Side-chain substitutions in a minibinder for a Mycoavidus tail fiber assembly protein

A site that mixes hydrocarbon, polar groups and charges poses a matching problem: a binder must cover the oily parts while leaving each polar group either a partner or access to water. The tail fiber assembly protein from Mycoavidus presents such a site to a helical minibinder of 69 residues. All structures and binding outcomes here come from computational prediction, and none is measured.

Target sequence: MTFYYSKSEPGFYCVGIHGDNIPKDAVSITQEEHTALLNAQSKGKWIQSNENGYPVAVDPPPLTPEEWADINLRCRQARLSQAALKVAPLQDAVDLNIATDDEKQLLKEWKLYRVALNRIEQHSSLSAEIEWPKPPDEN

Starting binder sequence: MKFDKEDLEYFKELARQYVIGEISKDEAIEKLREVAESKNVSEEDIIQAFLQSLIAAYQLPEYRISIGQ

Computed backbone of the complex, before any changes:
């Protein structure tokens, strides 16, 4: 089976499935080349055109500032939610005067973690990779 | 040619939903089987058509954002 790769409408095509909808810029590749590219993509490579329009597997490009901003906002919110779930029972134990010394220390550690998360934009650009504070229970 | 442009756009959307986790593998397979029955095409052919859309979906910004890469 002969496969095609298009730069203009990125993807692999074949006559039996796509027929006349194969983009006009598509170049033919062998089945062996197609299989090798799929294997590379399954291992985290990206498929892109070389200067001659043929598909090659490359390392994925760096994340853009916009992509970093979206990732970092989601990550911060998830970490804050985790911290709230950990703090609540520890705070209850302290409020009821039944907390152990270990529980009081753990509560302090979770609260410090939460303060660090709330202050992350004071020390880091949210449009770039962030080194996140470690949660107290990270294994 | 077994699939029209509308079908190919549907596969692209289905692939996007699958790679970002909006639908499960089983949900995606069931939706593909519905198209195969409707179009009277083999399951193999529809899987091949969908696979081509998956390749592009793994390079979408939405996917990269969903995995924190």
């Amino acid at each position: 089976m002969t496969f095609y790769y298009s730069k203009s409408e990125p993807g692999f095509y074949c006559v039996g499935i796509h027929g006349d909808n194969i983009p006009k810029d598509a170049v033919s590749i062998t089945q062996e080349e197609h299989t090798a590219l799929l294997n590379a993509q399954s291992k985290g490579k990206w498929i892109q055109s070389n200067e001659n329009g043929y598909p090659v597997a490359v390392d994925p490009p760096p994340l853009t500032p916009e992509e970093w901003a979206d990732i970092n906002l989601r990550c911060r919110q998830a970490r804050l939610s985790q911290a709230a779930l950990k703090v609540a029972p520890l705070q209850d134990a302290v409020d009821l005067n039944i907390a152990t010394d270990d529980e009081k220390q753990l509560l302090k550690e979770w609260k410090l973690y939460r303060v660090a998360l709330n202050r992350i934009e004071q020390h880091s650009s949210l449009s770039a990779e962030i080194e996140w504070p470690k949660p107290p229970d990270e294994n | 040619m077994k699939f029209d442009k509308e079908d190919l756009e549907y596969f692209k959307e289905l692939a996007r939903q699958y790679v970002i986790g909006e639908i499960s593998k089983d949900e995606a397979i069931e939706k593909l089987r519905e198209v195969a029955e409707s179009k009277n095409v083999s399951e193999e052919d529809i899987i091949q058509a969908f696979l081509q859309s998956l390749i592009a979906a793994y390079q979408l910004p939405e996917y990269r954002i969903s995995i924190g890469q």

Each mutant carries one substitution and is compared with the parent sequence, meaning the best design up to that point.

1. Could you say whether I65→V, in the binder's fourth helix, is a favourable change for binding? Result: No, it is predicted to be unfavourable. Isoleucine lies against target E67, D70, I71 and R74, whereas the valine mutant cannot be placed on the target with confidence. Valine keeps the branched shape but is a carbon shorter, so it may fall short of target I71 and the hydrocarbon stems of its charged neighbours. The parent sequence keeps I65.

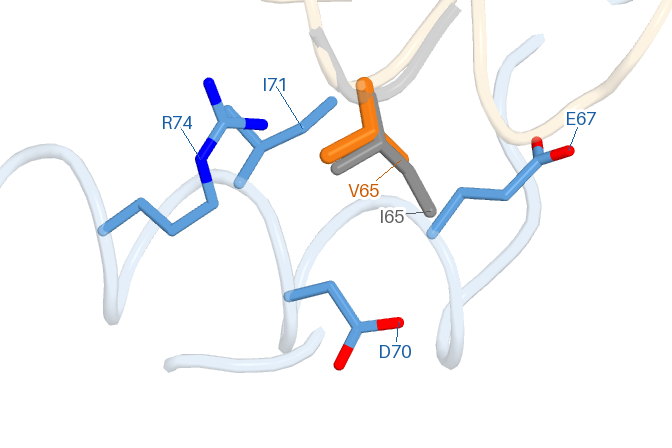
I65→V laid onto the parent's pose, with the old side chain in gray, the new one in orange, and target E67, D70, I71 and R74 in blue. Only one of the repeated predictions is pictured each time, with dashes for its possible hydrogen bonds; the text goes by what most predictions agree on, which may be fewer bonds.

2. Would you expect F3→R, in the binder's N-terminal loop, to loosen its hold on the target? Result: Yes, the predicted hold loosens. The phenylalanine ring rests on target I17, and with arginine there is no reliable bound arrangement to inspect. A charged side chain is plausibly a poor partner for the hydrocarbon of isoleucine. Binder F3 stays.

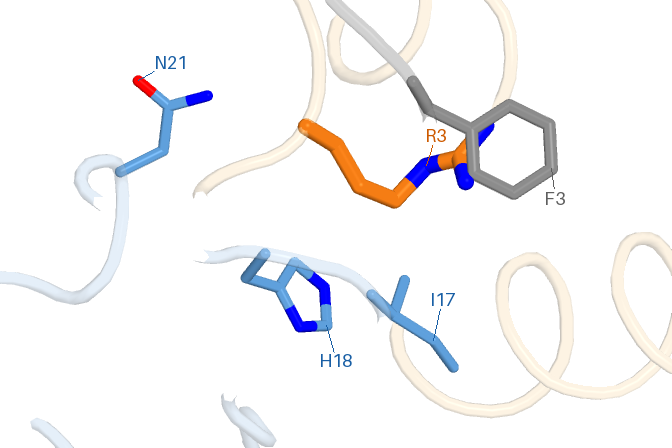
F3→R laid onto the parent's pose, near target I17, H18 and N21.

3. Does G68→H, in the binder's C-terminal loop, weaken or strengthen binding? Result: It greatly strengthens predicted binding. Glycine has no side chain and only grazes target I71. Histidine settles against target L63, W68 and I71, and elsewhere binder Q52 gains contact with target F3. The likely benefit is that a flat ring now covers a nonpolar patch that glycine leaves open. This mutant becomes the parent sequence.

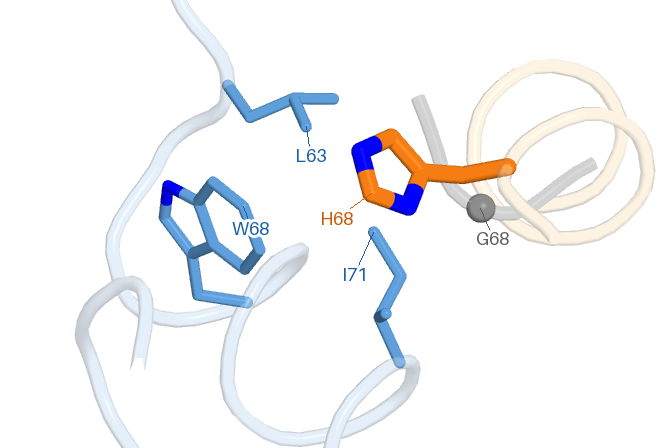
G68→H with target L63, W68 and I71.

4. With R64→K in its fourth helix, would you call the binder stronger or weaker? Result: Much weaker, by prediction. Arginine lies against target W46, P61 and L63, hydrogen-bonds to the backbone of that proline, and forms a salt bridge with target E67. The lysine mutant has no dependable placement. Positive charge alone therefore seems insufficient: arginine's broad guanidinium group can serve several partners at once, which is harder for lysine's amine. R64 is retained.

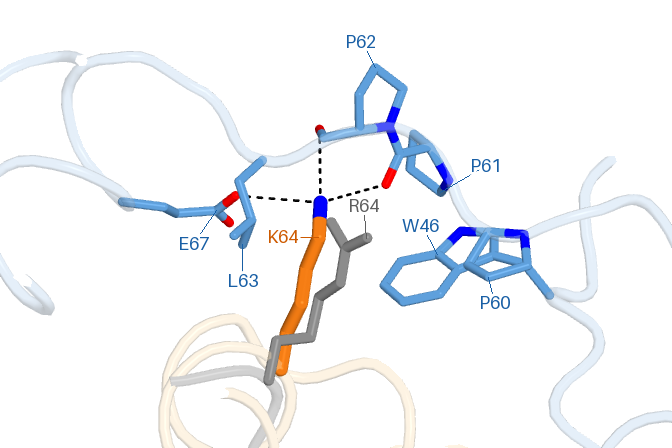
R64→K with target W46, P61, L63 and E67.

5. Is I55→G, in the binder's third helix, a favourable change? Result: No, the prediction is strongly unfavourable. The backbone hydrogen bond to target Q41 survives, but side-chain packing against target F12 and L38 disappears. Binder Y58 picks up target L38, Q41 and S42, while binder M1, L8 and I65 lose contacts. Glycine probably leaves the hydrophobic surface poorly covered and may also make the helix more flexible. The parent sequence is unchanged.

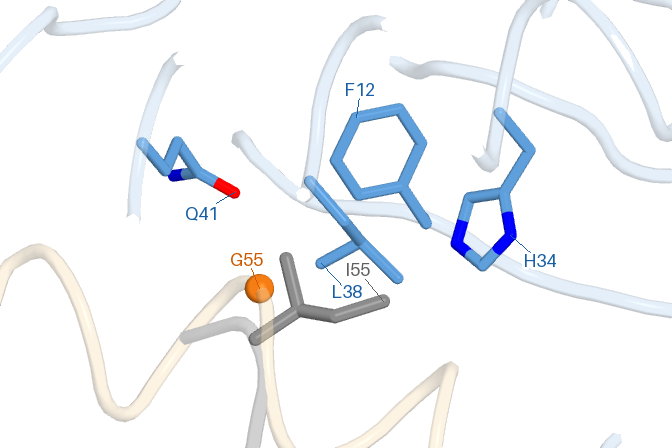
I55→G with target F12, H34, L38 and Q41.

6. Would you expect Q52→L, also in the third helix, to loosen the binder's hold? Result: No, the modelled hold tightens. Glutamine touches target F3, F12 and H18 without making a hydrogen bond to them. Leucine keeps these neighbours and adds target Y13. Among so many rings, a nonpolar side chain presumably fits without the cost of stripping water from an amide. L52 joins H68 in the parent sequence.

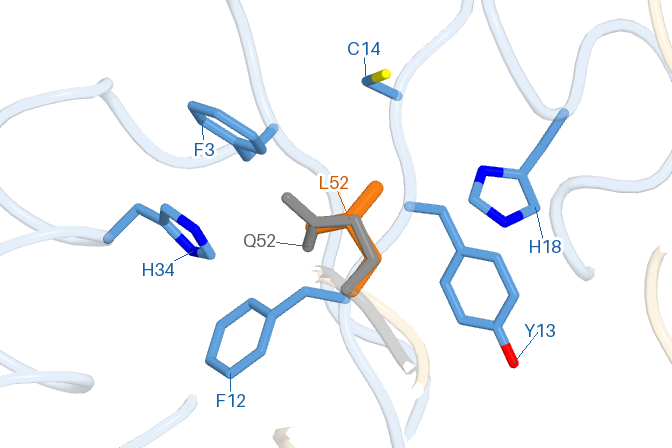
Q52→L with target F3, F12, Y13 and H18.

7. Does K5→R, in the binder's first helix, weaken or strengthen binding? Result: Neither; predicted binding is about steady. Lysine only brushes target N21, and arginine does the same. Exchanging one long, positive side chain for another at the rim of the interface appears to alter little. The parent sequence keeps K5.

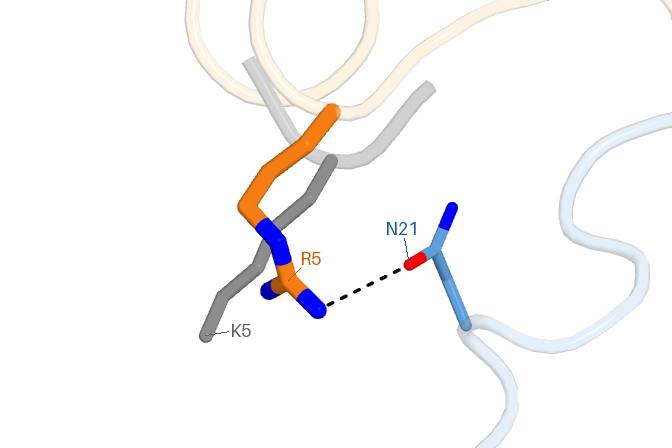
K5→R beside target N21.

8. If R64→N is made, is the binder stronger or weaker? Result: It is predicted to be far weaker. Asparagine still touches target L63 but gives up the packing on target W46, the hydrogen bond to the target P61 backbone and the salt bridge with target E67. Nearby, binder P61 and I65 also lose contacts, and gains at binder M1, L52 and I55 do not compensate. Together with the lysine mutant, this suggests that the position needs arginine's reach and shape as well as its charge. R64 stays.

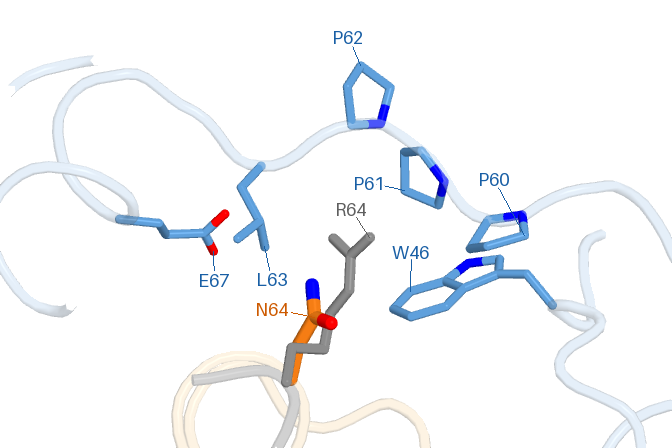
R64→N with target W46, P61, L63 and E67.

9. Could you say whether A49→M, in the binder's third helix, favours binding? Result: No, it is computed to be very unfavourable. Alanine sits against target I17. Methionine keeps that contact and reaches target H18, which binder M1 now touches too. These added contacts do not explain the large drop, although crowding in a space suited to a methyl group is one possibility. A49 is kept.

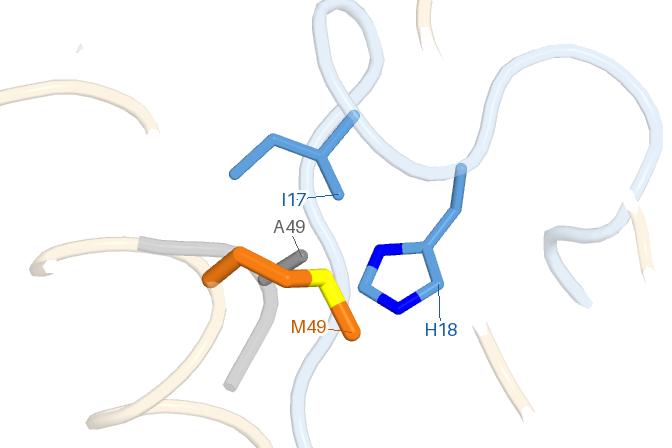
A49→M with target I17 and H18.

10. Would you expect K5→Q to loosen the binder's hold? Result: Yes, the predicted hold loosens sharply. The glancing contact with target N21 goes and the binder shifts. Binder L8 leaves target H18 and N21, and binder L52 leaves target Y13, although binder R64 gains target P61. Since arginine is tolerated here, positive charge may help to position this end of the binder, but lysine's faint direct contact cannot account for so large an effect. K5 remains.

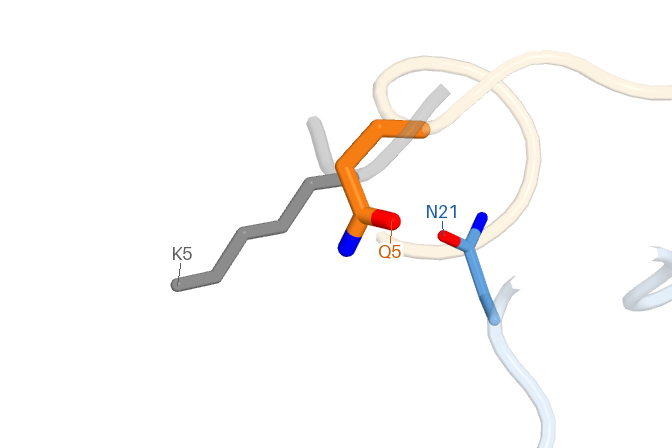
K5→Q beside target N21.

11. Does S66→W, in the binder's fourth helix, weaken or strengthen binding? Result: Neither; computed binding stays about level. Serine skims target R74, and tryptophan finds no lasting contact with the target. Elsewhere, binder R64 adds packing against target P61. The large ring probably points away from the interface, where its size brings no advantage. The substitution is not carried forward.

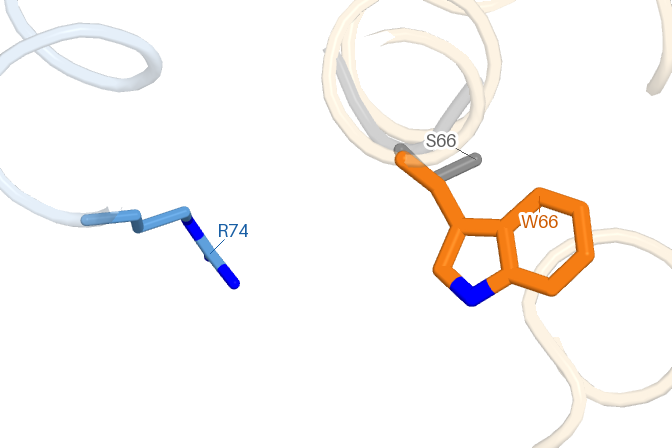
S66→W beside target R74.

12. With I65→E, would you call the binder stronger or weaker? Result: Weaker, as modelled. Glutamate keeps the packing on target I71 and the backbone hydrogen bond to target R74, and adds a salt bridge to that arginine. However, it loses isoleucine's broader packing and brings a negative charge close to target D70. Elsewhere, binder K12 pairs with target E9, while binder L52 and P61 lose contacts. Repulsion and reduced packing appear to outweigh the new ion pairs, so I65 stays.

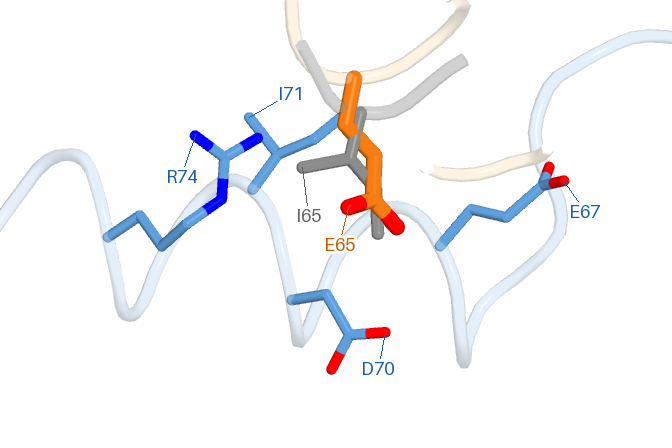
I65→E with target E67, D70, I71 and R74.

13. Is S66→Q a favourable change for the binder? Result: It is predicted to be neutral, neither helpful nor harmful. Glutamine loses serine's slight touch on target R74 and finds no steady partner, while binder M1 gains target H18. With small, aromatic and amide side chains faring alike, this position seems to contribute little. The parent sequence keeps S66.

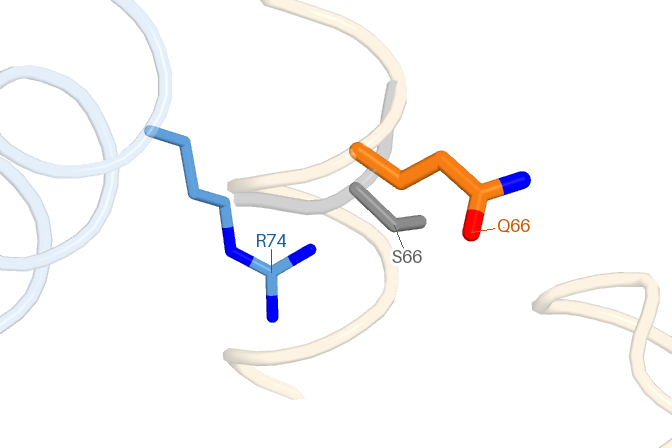
S66→Q beside target R74.

14. Would you expect F3→V in the binder to loosen its hold? Result: No, the predicted hold is essentially unchanged. Valine keeps the packing on target I17, adds target H18, and makes backbone hydrogen bonds to target N21 and the main chain of target I17. Binder K2 also bonds to that main chain, while binder L8 loses target N21. A closer approach of the loop may offset the smaller side chain, so an aromatic ring seems unnecessary here. The parent sequence retains F3.

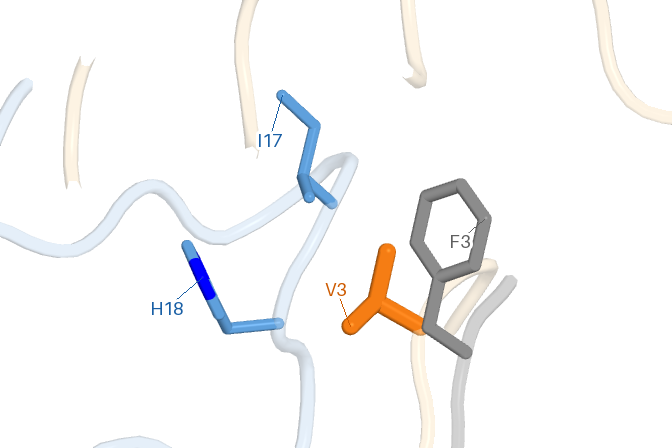
F3→V with target I17 and H18.

15. Does I55→P, in the binder's third helix, weaken or strengthen binding? Result: It strengthens predicted binding. Like isoleucine, proline rests on target F12 and L38 and keeps the backbone hydrogen bond to target Q41. The contacts change a turn away, where binder L52 trades target Y13 for target C14 and I17. Proline often disrupts helices, but here its ring supplies packing that glycine lacks, and its constrained backbone may seat L52 better. P55 enters the parent sequence.

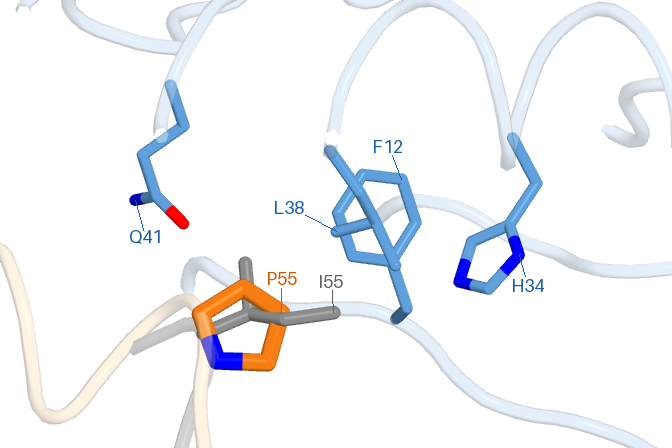
I55→P with target F12, H34, L38 and Q41.

16. If L52→K is made, is the binder stronger or weaker? Result: Far weaker, according to the prediction. Leucine is nestled among target F3, F12, C14, I17 and H18, and no trustworthy bound structure emerges for the lysine mutant. Burying a charge in this largely nonpolar pocket is probably costly, which agrees with leucine's advantage over glutamine. L52 is retained.

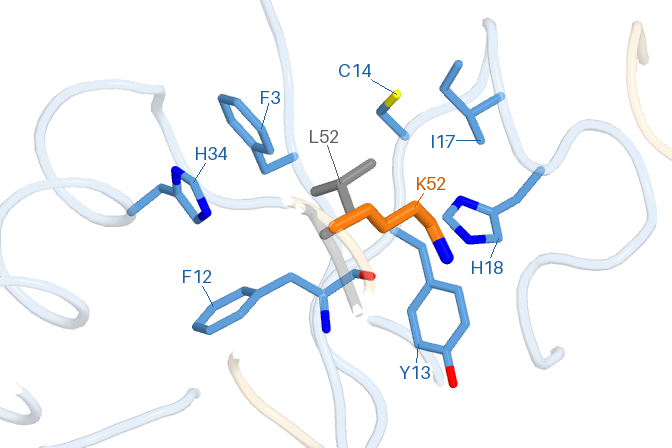
L52→K laid onto the parent's pose, among target F3, F12, C14, I17 and H18.

17. Could you say whether Q59→V, in the binder's third helix, is favourable? Result: No, it is predicted to be highly unfavourable. Glutamine hydrogen-bonds to target Q41 and the backbone of target I47 while lying against target W46 and I47. Valine keeps only the W46 contact. Binder H68 also loses target W68, despite gains at binder Y58 and R64. This spot apparently calls for a longer side chain with a polar tip, so Q59 stays.

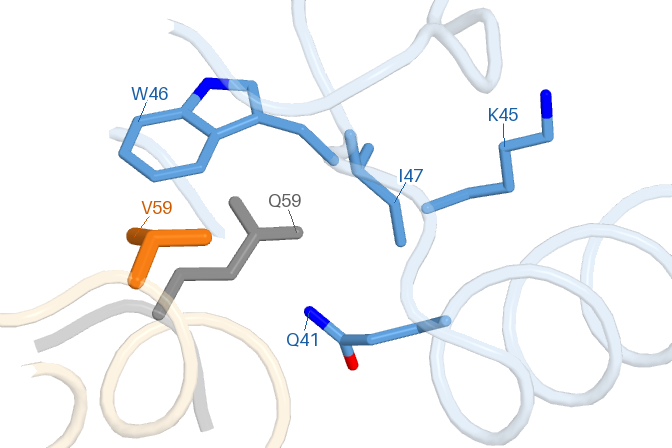
Q59→V with target Q41, K45, W46 and I47.

18. With P55 now in the binder, would you expect F3→V to loosen its hold? Result: No, the modelled hold is again about the same. Where phenylalanine touches target I17, valine touches target I17 and H18 and forms the same backbone hydrogen bonds as in mutant 14. Binder L8 exchanges target H18 and N21 for target Y13, and binder A49 leaves target I17. Gains and losses seem to cancel, and the parent sequence stands.

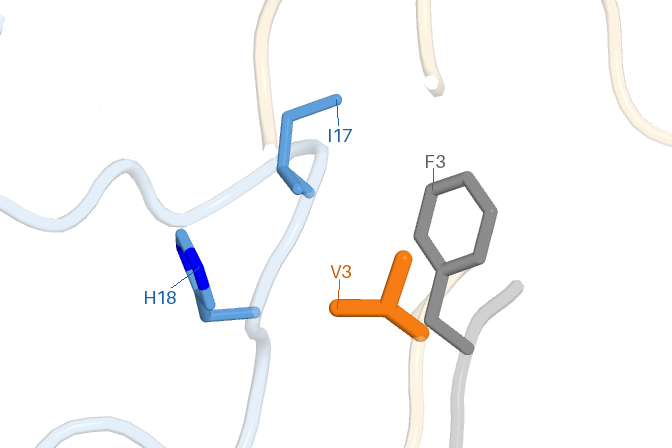
F3→V in the P55 parent, with target I17 and H18.

The best design overall is mutant 15, which carries Q52→L, I55→P and G68→H. It is predicted to bind far better than the starting design, and its interface is modelled with confidence.

Final binder sequence: MKFDKEDLEYFKELARQYVIGEISKDEAIEKLREVAESKNVSEEDIIQAFLLSLPAAYQLPEYRISIHQ

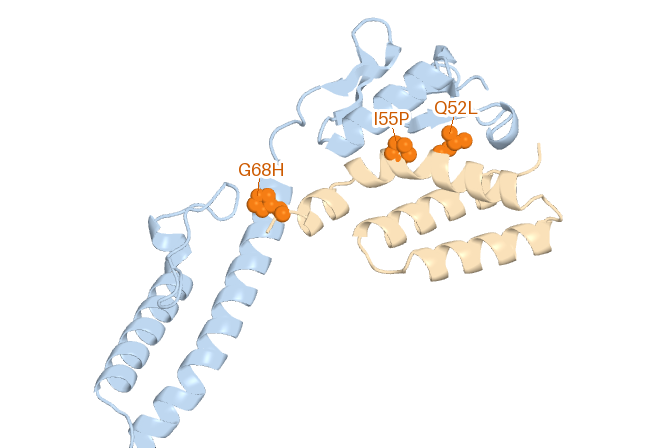
The final complex, with the target in pale blue, the binder in pale orange, and the side chains that differ from the start as orange spheres.

The predictions favour nonpolar or ring-shaped side chains over this target's hydrophobic patches. Leucine suits binder position 52, in the pocket around target F3, F12 and H18. Proline, ahead of isoleucine, suits position 55 against target F12 and L38. Toward the binder's C-terminus, isoleucine at 65 covers target I71 and its neighbours, and histidine at 68 lies on target W68 and I71.

Between these patches, the predictions favour specific polar groups: binder Q59 for target Q41 and the I47 backbone, and binder R64 for target E67 and the target P61 backbone, with both also resting on target W46. At the edges of the binder, they favour a small residue at 49 and a positive one at 5, accept phenylalanine or valine at 3, and are indifferent among the residues tried at 66. They disfavour the charges tried at binder positions 3, 52 and 65, added bulk at 49, and glutamine at 5, along with removing the side chain at 55 or shortening those at 59, 64 and 65.